Engineer: The starting design is a nanobody against a TraR/DksA C4-type zinc finger protein from Alphaproteobacteria.

The target is: MEPDLKAARRRLEERKSDLENMSALSHEARAPVELDQQSVGRLSRMDALQQQAMAEAQERARKRDLVRIEMAERRLTSGDYGWCIDCGEAIPDKRLEIDPMAEKCVRCASG

The nanobody is: QVQLVESGGGLVQPGRSLRLSCAASGYTISGVRAAWYRQAPGKQRELVASISSGGNTNYADSVKGRFTISRDNGKNTVYLQMNSLKPEDTAVYYCNVGGLTYWGQGTQVTVSS

Predicted complex (target, then binder):
């Protein structure tokens, strides 16, 4: 079955917008922890540093996904979107609904 | 304006070869997916061969080992070399580039004894 490119553009745009909004909302959680708050206990400082580290890891994952979205948009332009880069068969639409950035069919991705 | 012109079709005996050409104008085929499809009367159109923007090729099982897709970016042309033709290969063959965006008008291939 040939890929539905209008749905693909819609899915990618929605995912891109969601990721950009989450990066904006997480900005304060990623700010450097102020160590001048020495009046707080040691466990509270460690919790704050751990929360900052987790937020930074989440932001790195979001940035990787934004790059993947950009690459998928380039495949839409070249006409490669929705076709497995290894075997050339159409990627099922159900797989593209779940992962709009997929480059491989299920078989080639597992193997 | 984009135009794809297929040529090279015809009537041939089983076991013979044909080479289809798809010359593009108004659109540069380097860096895009190109493909050949075919449609026999009363049947659904099927993918025969494709070449990705990066040069990776794929073929329908019914034509593997017999057909070869290629392109010549200097001539802005996509080819389908069809060897060991069988009556089952009888169809109108269509060139497609840019995903599903641009199509030729088709060239008839008839394989009959």
């Amino acid at each position: 079955m040939e890929p539905d490119l209008k749905a693909a553009r819609r899915r990618l745009e929605e995912r891109k917008s969601d990721l950009e909004n989450m990066s904006a909302l997480s900005h304060e959680a990623r700010a450097p922890v102020e160590l001048d708050q020495q009046s707080v206990g040691r466990l509270s400082r460690m919790d704050a540093l751990q929360q900052q580290a987790m937020a930074e890891a989440q932001e790195r994952a979001r940035k990787r996904d934004l790059v993947r979205i950009e690459m998928a948009e380039r495949r839409l332009t070249s006409g490669d979107y929705g076709w497995c880069i290894d075997c050339g068969e159409a990627i099922p639409d159900k797989r593209l609904e779940i992962d709009p950035m997929a480059e491989k069919c299920v078989r080639c991705a597992s193997g | 304006q984009v135009q794809l012109v297929e040529s090279g079709g015809g009537l041939v005996q089983p076991g013979r070869s044909l080479r289809l050409s798809c010359a593009a104008s108004g659109y540069t085929i380097s860096g895009v997916r190109a493909a050949w499809y075919r449609q026999a009367p009363g049947k659904q159109r099927e993918l025969v061969a494709s070449i990705s923007s990066g040069g990776n090729t794929n073929y329908a099982d019914s034509v593997k080992g017999r057909f070869t897709i290629s392109r010549d970016n200097g001539k802005n042309t996509v080819y389908l070399q069809m060897n060991s033709l069988k009556p089952e290969d009888t169809a109108v063959y269509y060139c497609n580039v840019g995903g599903l965006t641009y199509w030729g008008q088709g060239t008839q291939v008839t394989v009959s004894s």

How does it sit?

Analyst: The poses and binding effects are all predictions, since none of these binders has been made or tested. Numbering runs sequentially along each chain, not by an antibody scheme.

In CDR1, V32 rests against target S78, at a helix end. R33 forms a backbone-to-backbone hydrogen bond with S78 and lies along target loop residues G79, D80 and W83. In CDR2, S53 hydrogen-bonds to target D80, N56 bonds to the backbone of I85, and N58 meets G88. Framework L47 leans on target W83, while framework R45 forms a salt bridge with target E2, which L100 in CDR3 also touches.

Engineer: What does R33S do to the binder's arginine beside target S78, G79, D80 and W83?

Analyst: It is predicted to be severely damaging, and no reliable pose emerges. Serine has the same backbone, so the loss probably comes from removing the long, charged side chain that covers this loop.

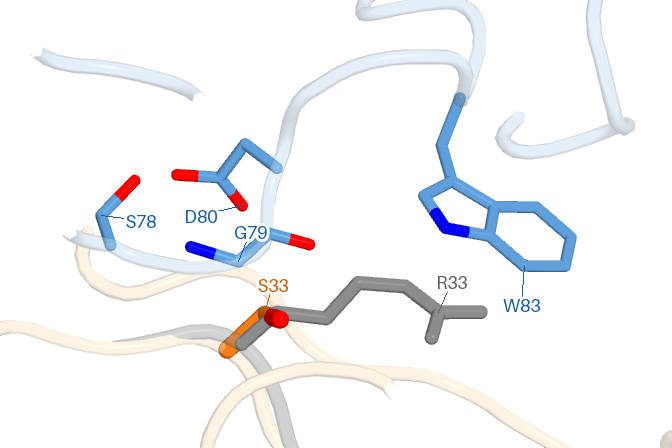
R33S overlaid on the earlier pose near S78, G79, D80 and W83, with the old side chain gray, the new one orange and target residues blue. In every panel, a dashed line is a polar contact in that particular model; the text goes by what most predictions agree on, which may be fewer bonds.

Engineer: In CDR2, N58 lies against target G88. How does N58D fare?

Analyst: It ranks far worse, with no dependable placement. Aspartate is nearly the same shape, which points to charge: target D86 and E89 may repel another acid.

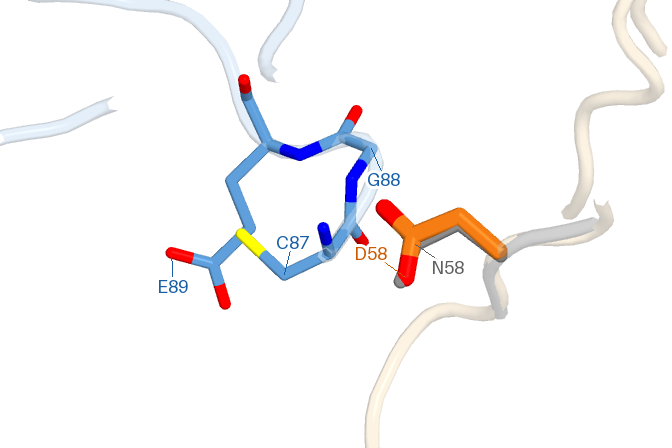
N58D overlaid on the earlier pose beside target C87, G88 and E89.

Engineer: And R33Q, at the arginine spanning target S78 to W83?

Analyst: That is a large predicted loss, and the pose is uncertain. Glutamine is polar and fairly long, but it lacks arginine's reach and charged tip, either of which may matter.

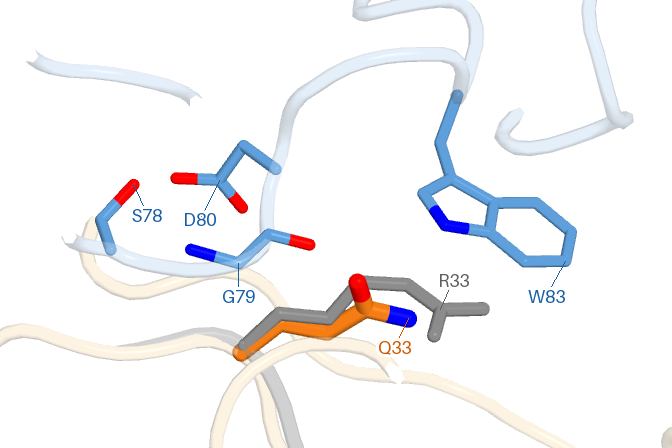
R33Q overlaid on the earlier pose beside target S78, G79, D80 and W83.

Engineer: S53 bonds to target D80 through both backbone and side chain. What about S53L?

Analyst: It is computed to be strongly unfavorable, without a credible pose. Leucine removes the hydroxyl and probably crowds a carboxylate with nonpolar bulk.

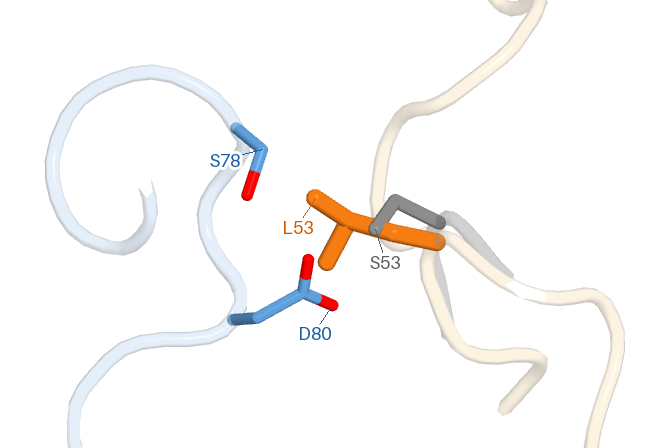
S53L overlaid on the earlier pose near target S78 and D80.

Engineer: G98 in CDR3 only grazes target S78 and G79. What follows from G98D?

Analyst: It ranks worse, and the binder cannot be placed with confidence. A side chain may fit poorly here, or the loop may need glycine's flexibility.

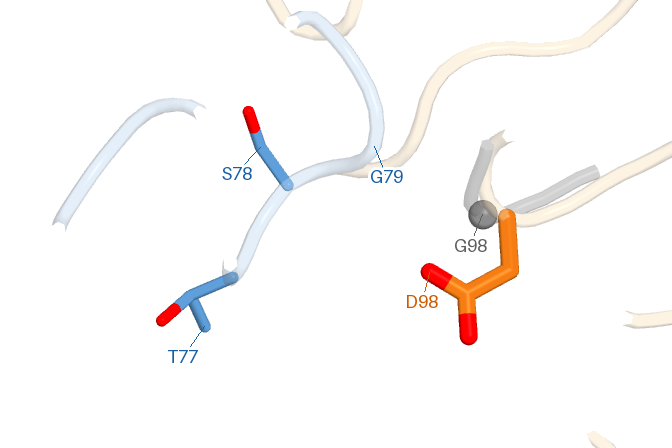
G98D beside target T77, S78 and G79.

Engineer: What if N58S shortens the residue touching target G88?

Analyst: It is predicted to be tolerated, ranking about level, and the starting design stays the incumbent. Serine just brushes target C87 and G88, so the asparagine's contact probably contributes little.

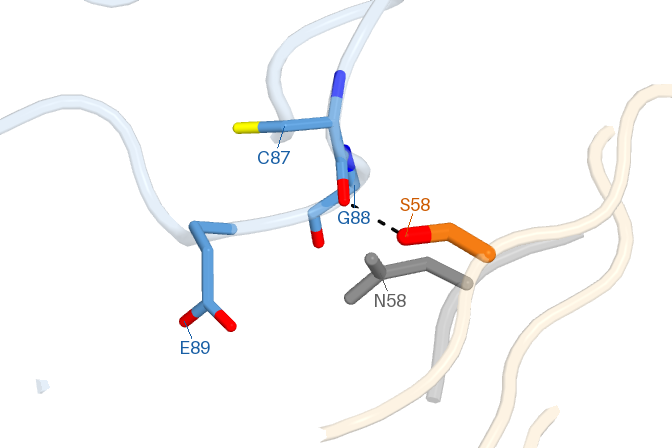
N58S beside target C87, G88 and E89.

Engineer: S53N puts an amide in place of the hydroxyl bonded to target D80. How does that rank?

Analyst: Far worse, with no trustworthy pose. Asparagine can donate hydrogen bonds, but its donor sits farther out, which may not suit the close approach to D80.

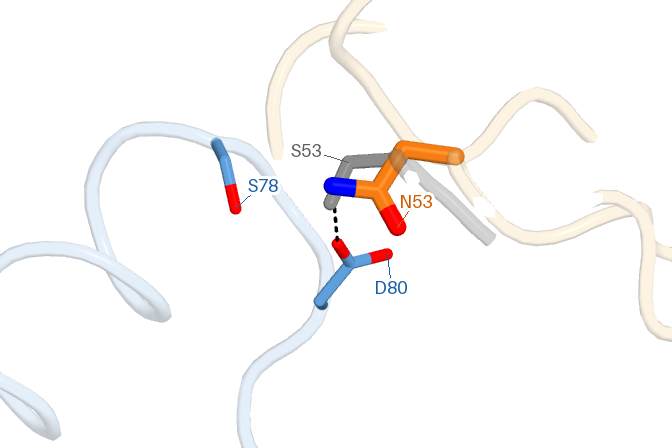
S53N beside target S78 and D80.

Engineer: Take N58H with L100G. The old residues touch target G88 and E2, respectively.

Analyst: The pair is a predicted gain and becomes the incumbent. H58 lies against target C87 and G88 and hydrogen-bonds to E89, while G100 hardly reaches E2. A broader, polar ring may suit that acidic loop, and losing a leucine beside a glutamate may also help. Neither mutation can take the credit alone.

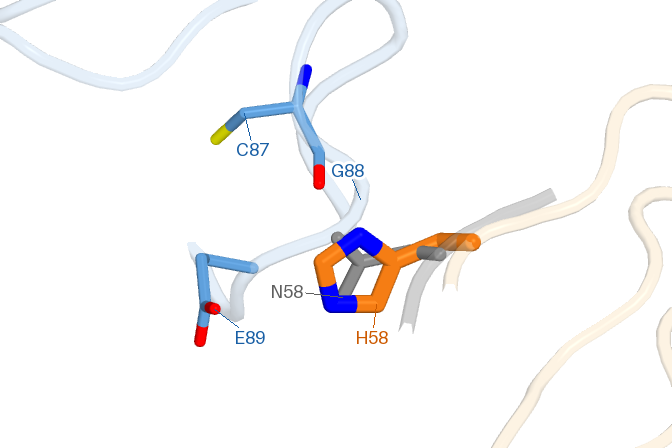
N58H beside target C87, G88 and E89.

Engineer: On that incumbent, what about S52G with S53D? S52 skims target D80, and S53 bonds to it.

Analyst: The design is inferior by the score. Both new residues only skim D80, so the hydrogen bonds from position 53 are gone. Elsewhere, R33 gains a salt bridge with target D80, L47 reaches E2 and N56 bonds to the backbone of C84, without making up the difference. Facing acids are a plausible cause, though S52G may contribute.

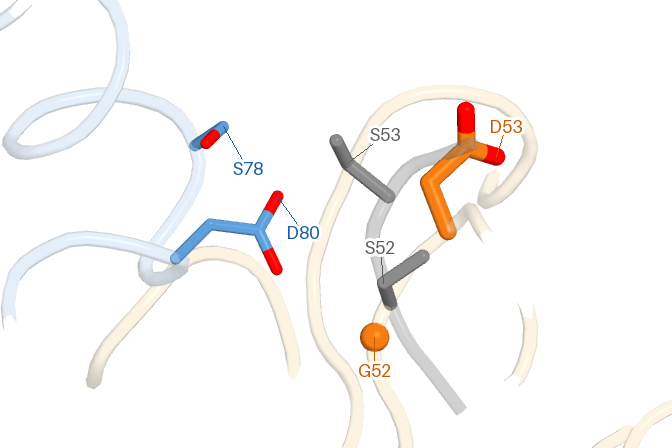
S53D and S52G near target S78 and D80.

Engineer: In the incumbent, G98 has a faint contact with target G79. Does G98K change things?

Analyst: It is computed to be unfavorable. Lysine only brushes target T77, S78 and G79, although binder W103 now meets E2. The long side chain seems to find no partner that would repay accommodating it.

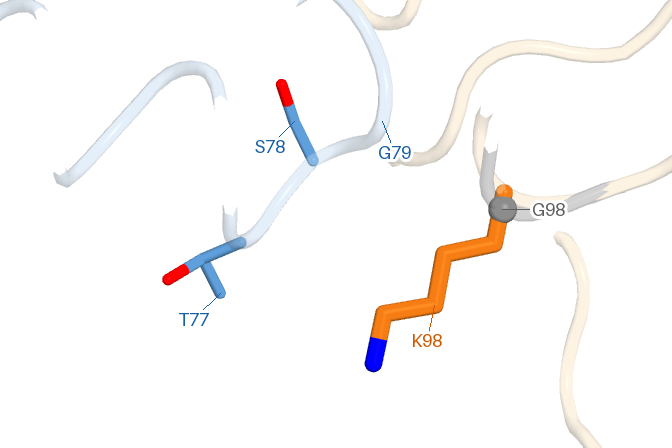
G98K beside target T77, S78 and G79.

Engineer: And S52N with G98L, where the old residues lightly touch target D80 and G79, respectively?

Analyst: The predicted effect is neutral, so the incumbent stands. L98 settles against target S78, and N52 remains at the fringe of D80. This design alone cannot distinguish two harmless mutations from two that cancel.

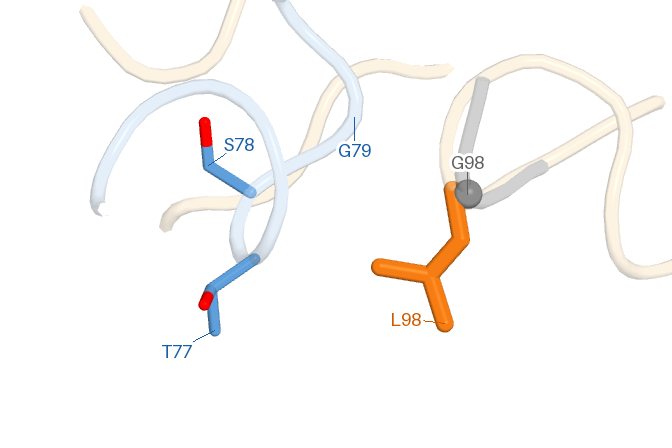
G98L beside target T77, S78 and G79.

Engineer: What does S52N do by itself, replacing that serine at the edge of target D80?

Analyst: It is predicted to be advantageous, and this design is the new incumbent. N52 hydrogen-bonds to the backbone of target I85, and H58 gains packing against E89. The amide apparently reaches a backbone group that serine cannot. The comparison also suggests that G98L offsets this benefit in the paired design.

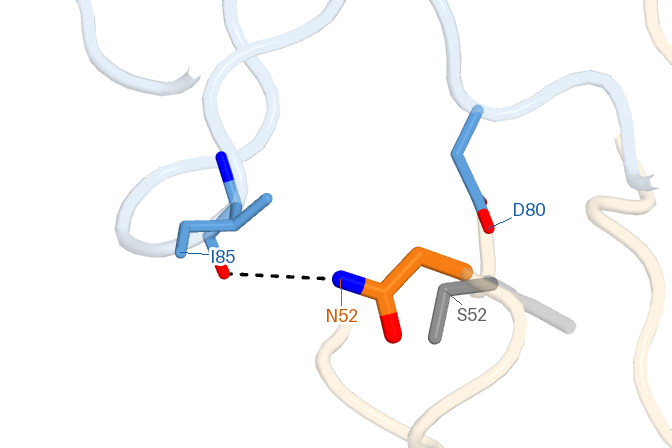
S52N near target D80 and I85.

Engineer: R33 still bonds to the backbone of target S78 and covers G79, D80 and W83. How does R33Y compare?

Analyst: It ranks far below the incumbent. Yet tyrosine keeps the backbone bond and the same neighbors, so the contacts do not explain the loss. An aromatic ring apparently cannot stand in for arginine.

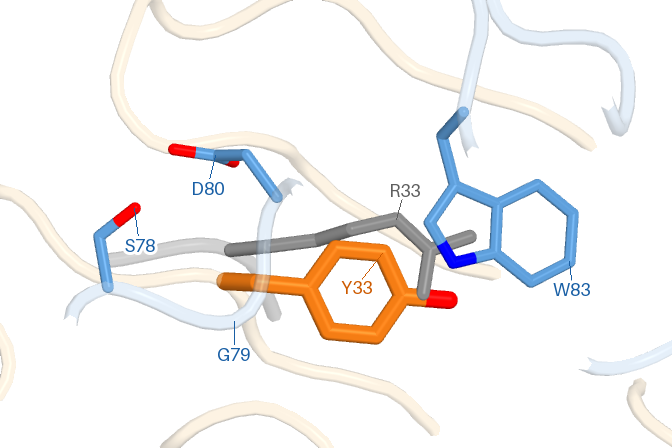
R33Y beside target S78, G79, D80 and W83.

Engineer: And R33K, which keeps a positive charge on that stretch from target S78 to W83?

Analyst: The predicted loss is again large, and again the contacts are unchanged. Charge alone is evidently insufficient. Arginine's flat guanidinium may suit the surroundings of D80 and W83 in a way lysine's amine does not, but that is an inference.

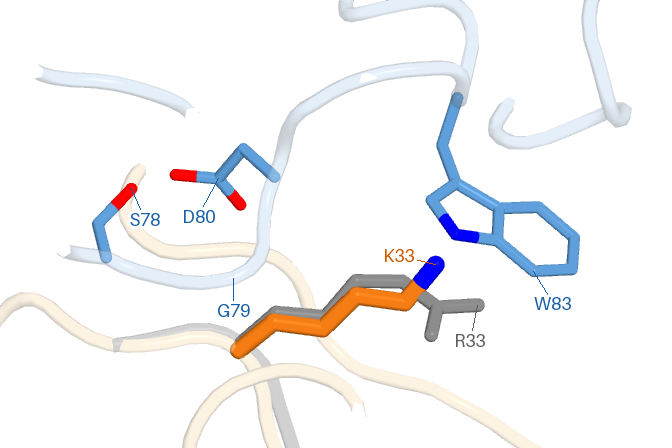
R33K beside target S78, G79, D80 and W83.

Engineer: N56 in CDR2 hydrogen-bonds to the backbone of target I85. What comes of N56I?

Analyst: It is superior by the score and takes over as the incumbent. The hydrogen bond goes, and I56 nestles against target C87, which H58 stops contacting. Nonpolar packing on the cysteine may be worth more than the old bond, particularly with N52 already engaging I85.

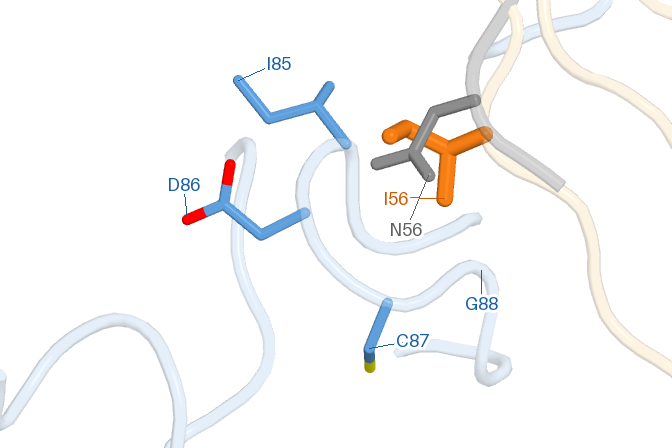
N56I beside target I85, D86, C87 and G88.

Engineer: What about S53T, at the serine bonded to target D80?

Analyst: It ranks about the same, leaving the incumbent in place. Threonine preserves the backbone and side-chain bonds and adds some packing against D80. A hydroxyl close to the backbone seems to be what counts, with the methyl bringing no clear benefit.

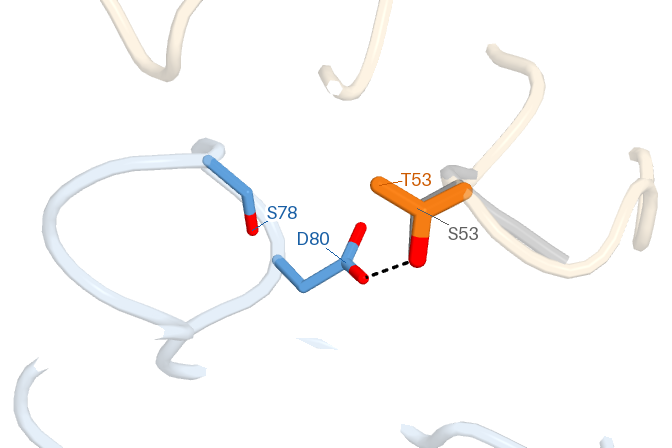
S53T near target S78 and D80.

Engineer: Consider S53N with I56W. S53 bonds to target D80, and I56 rests on C87.

Analyst: Together they are computed to be highly unfavorable, and no convincing pose forms. S53N is already severely damaging in the predictions for the starting design and could account for this, so tryptophan's own effect remains unknown.

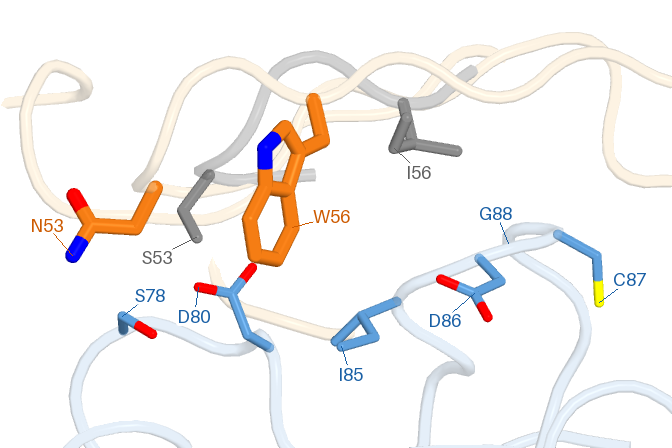
I56W and S53N near target S78, D80 and I85 through G88.

Engineer: How about H58L with G98H? H58 lies against target G88 and E89, and G98 grazes S78 and G79.

Analyst: The pair ranks worse than the incumbent. L58 keeps the contacts with G88 and E89, while H98 presses against target T77 and S78 and bonds to the backbones of L76 and T77. The added contacts do not explain a loss. Leucine may suit the glutamate poorly, or the loop may miss its glycine, but the two effects cannot be separated.

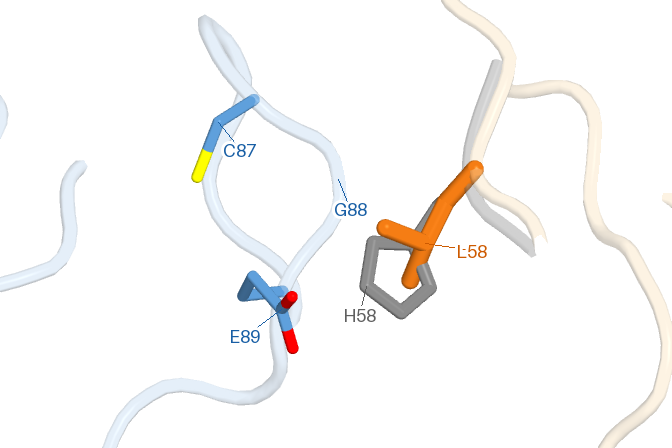
H58L beside target C87, G88 and E89.

Engineer: Which design is best overall?

Analyst: The one carrying S52N, N56I, N58H and L100G. It ranks far better than the start, and its predicted interface is moderately confident.

Its sequence is: QVQLVESGGGLVQPGRSLRLSCAASGYTISGVRAAWYRQAPGKQRELVASINSGGITHYADSVKGRFTISRDNGKNTVYLQMNSLKPEDTAVYYCNVGGGTYWGQGTQVTVSS

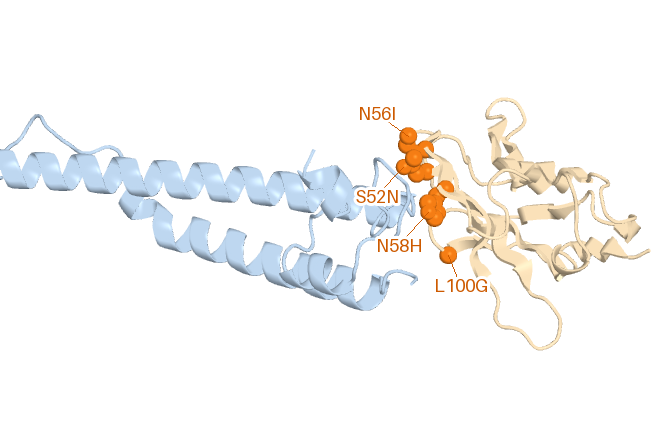
The final complex, with the target pale blue, the binder pale orange and side chains that differ from the start as orange spheres.

Engineer: So what does this target want from a binder?

Analyst: The predictions favor close coverage of the stretch from target S78 to E89. Binder R33 appears central, bonding to the S78 backbone and lying across G79, D80 and W83, and serine, glutamine, tyrosine and lysine all rank far below it. Position 53 wants a small hydroxyl residue, serine or threonine, to bond to target D80.

Farther along, the predictions favor asparagine at 52 for the backbone of target I85, and nonpolar isoleucine at 56 against C87. Histidine at 58 covers target G88 and E89, though its gain is seen only alongside glycine at 100. Around these, binder V32 meets target S78, L47 meets W83, and framework Y37 hydrogen-bonds to E2 in the final pose.

They disfavor replacing R33, putting leucine or asparagine at 53, and bringing acids up to the target's acidic loop, most clearly at 58. Position 98 is best left as glycine, since no design with a side chain there ranks better, even when it adds contacts.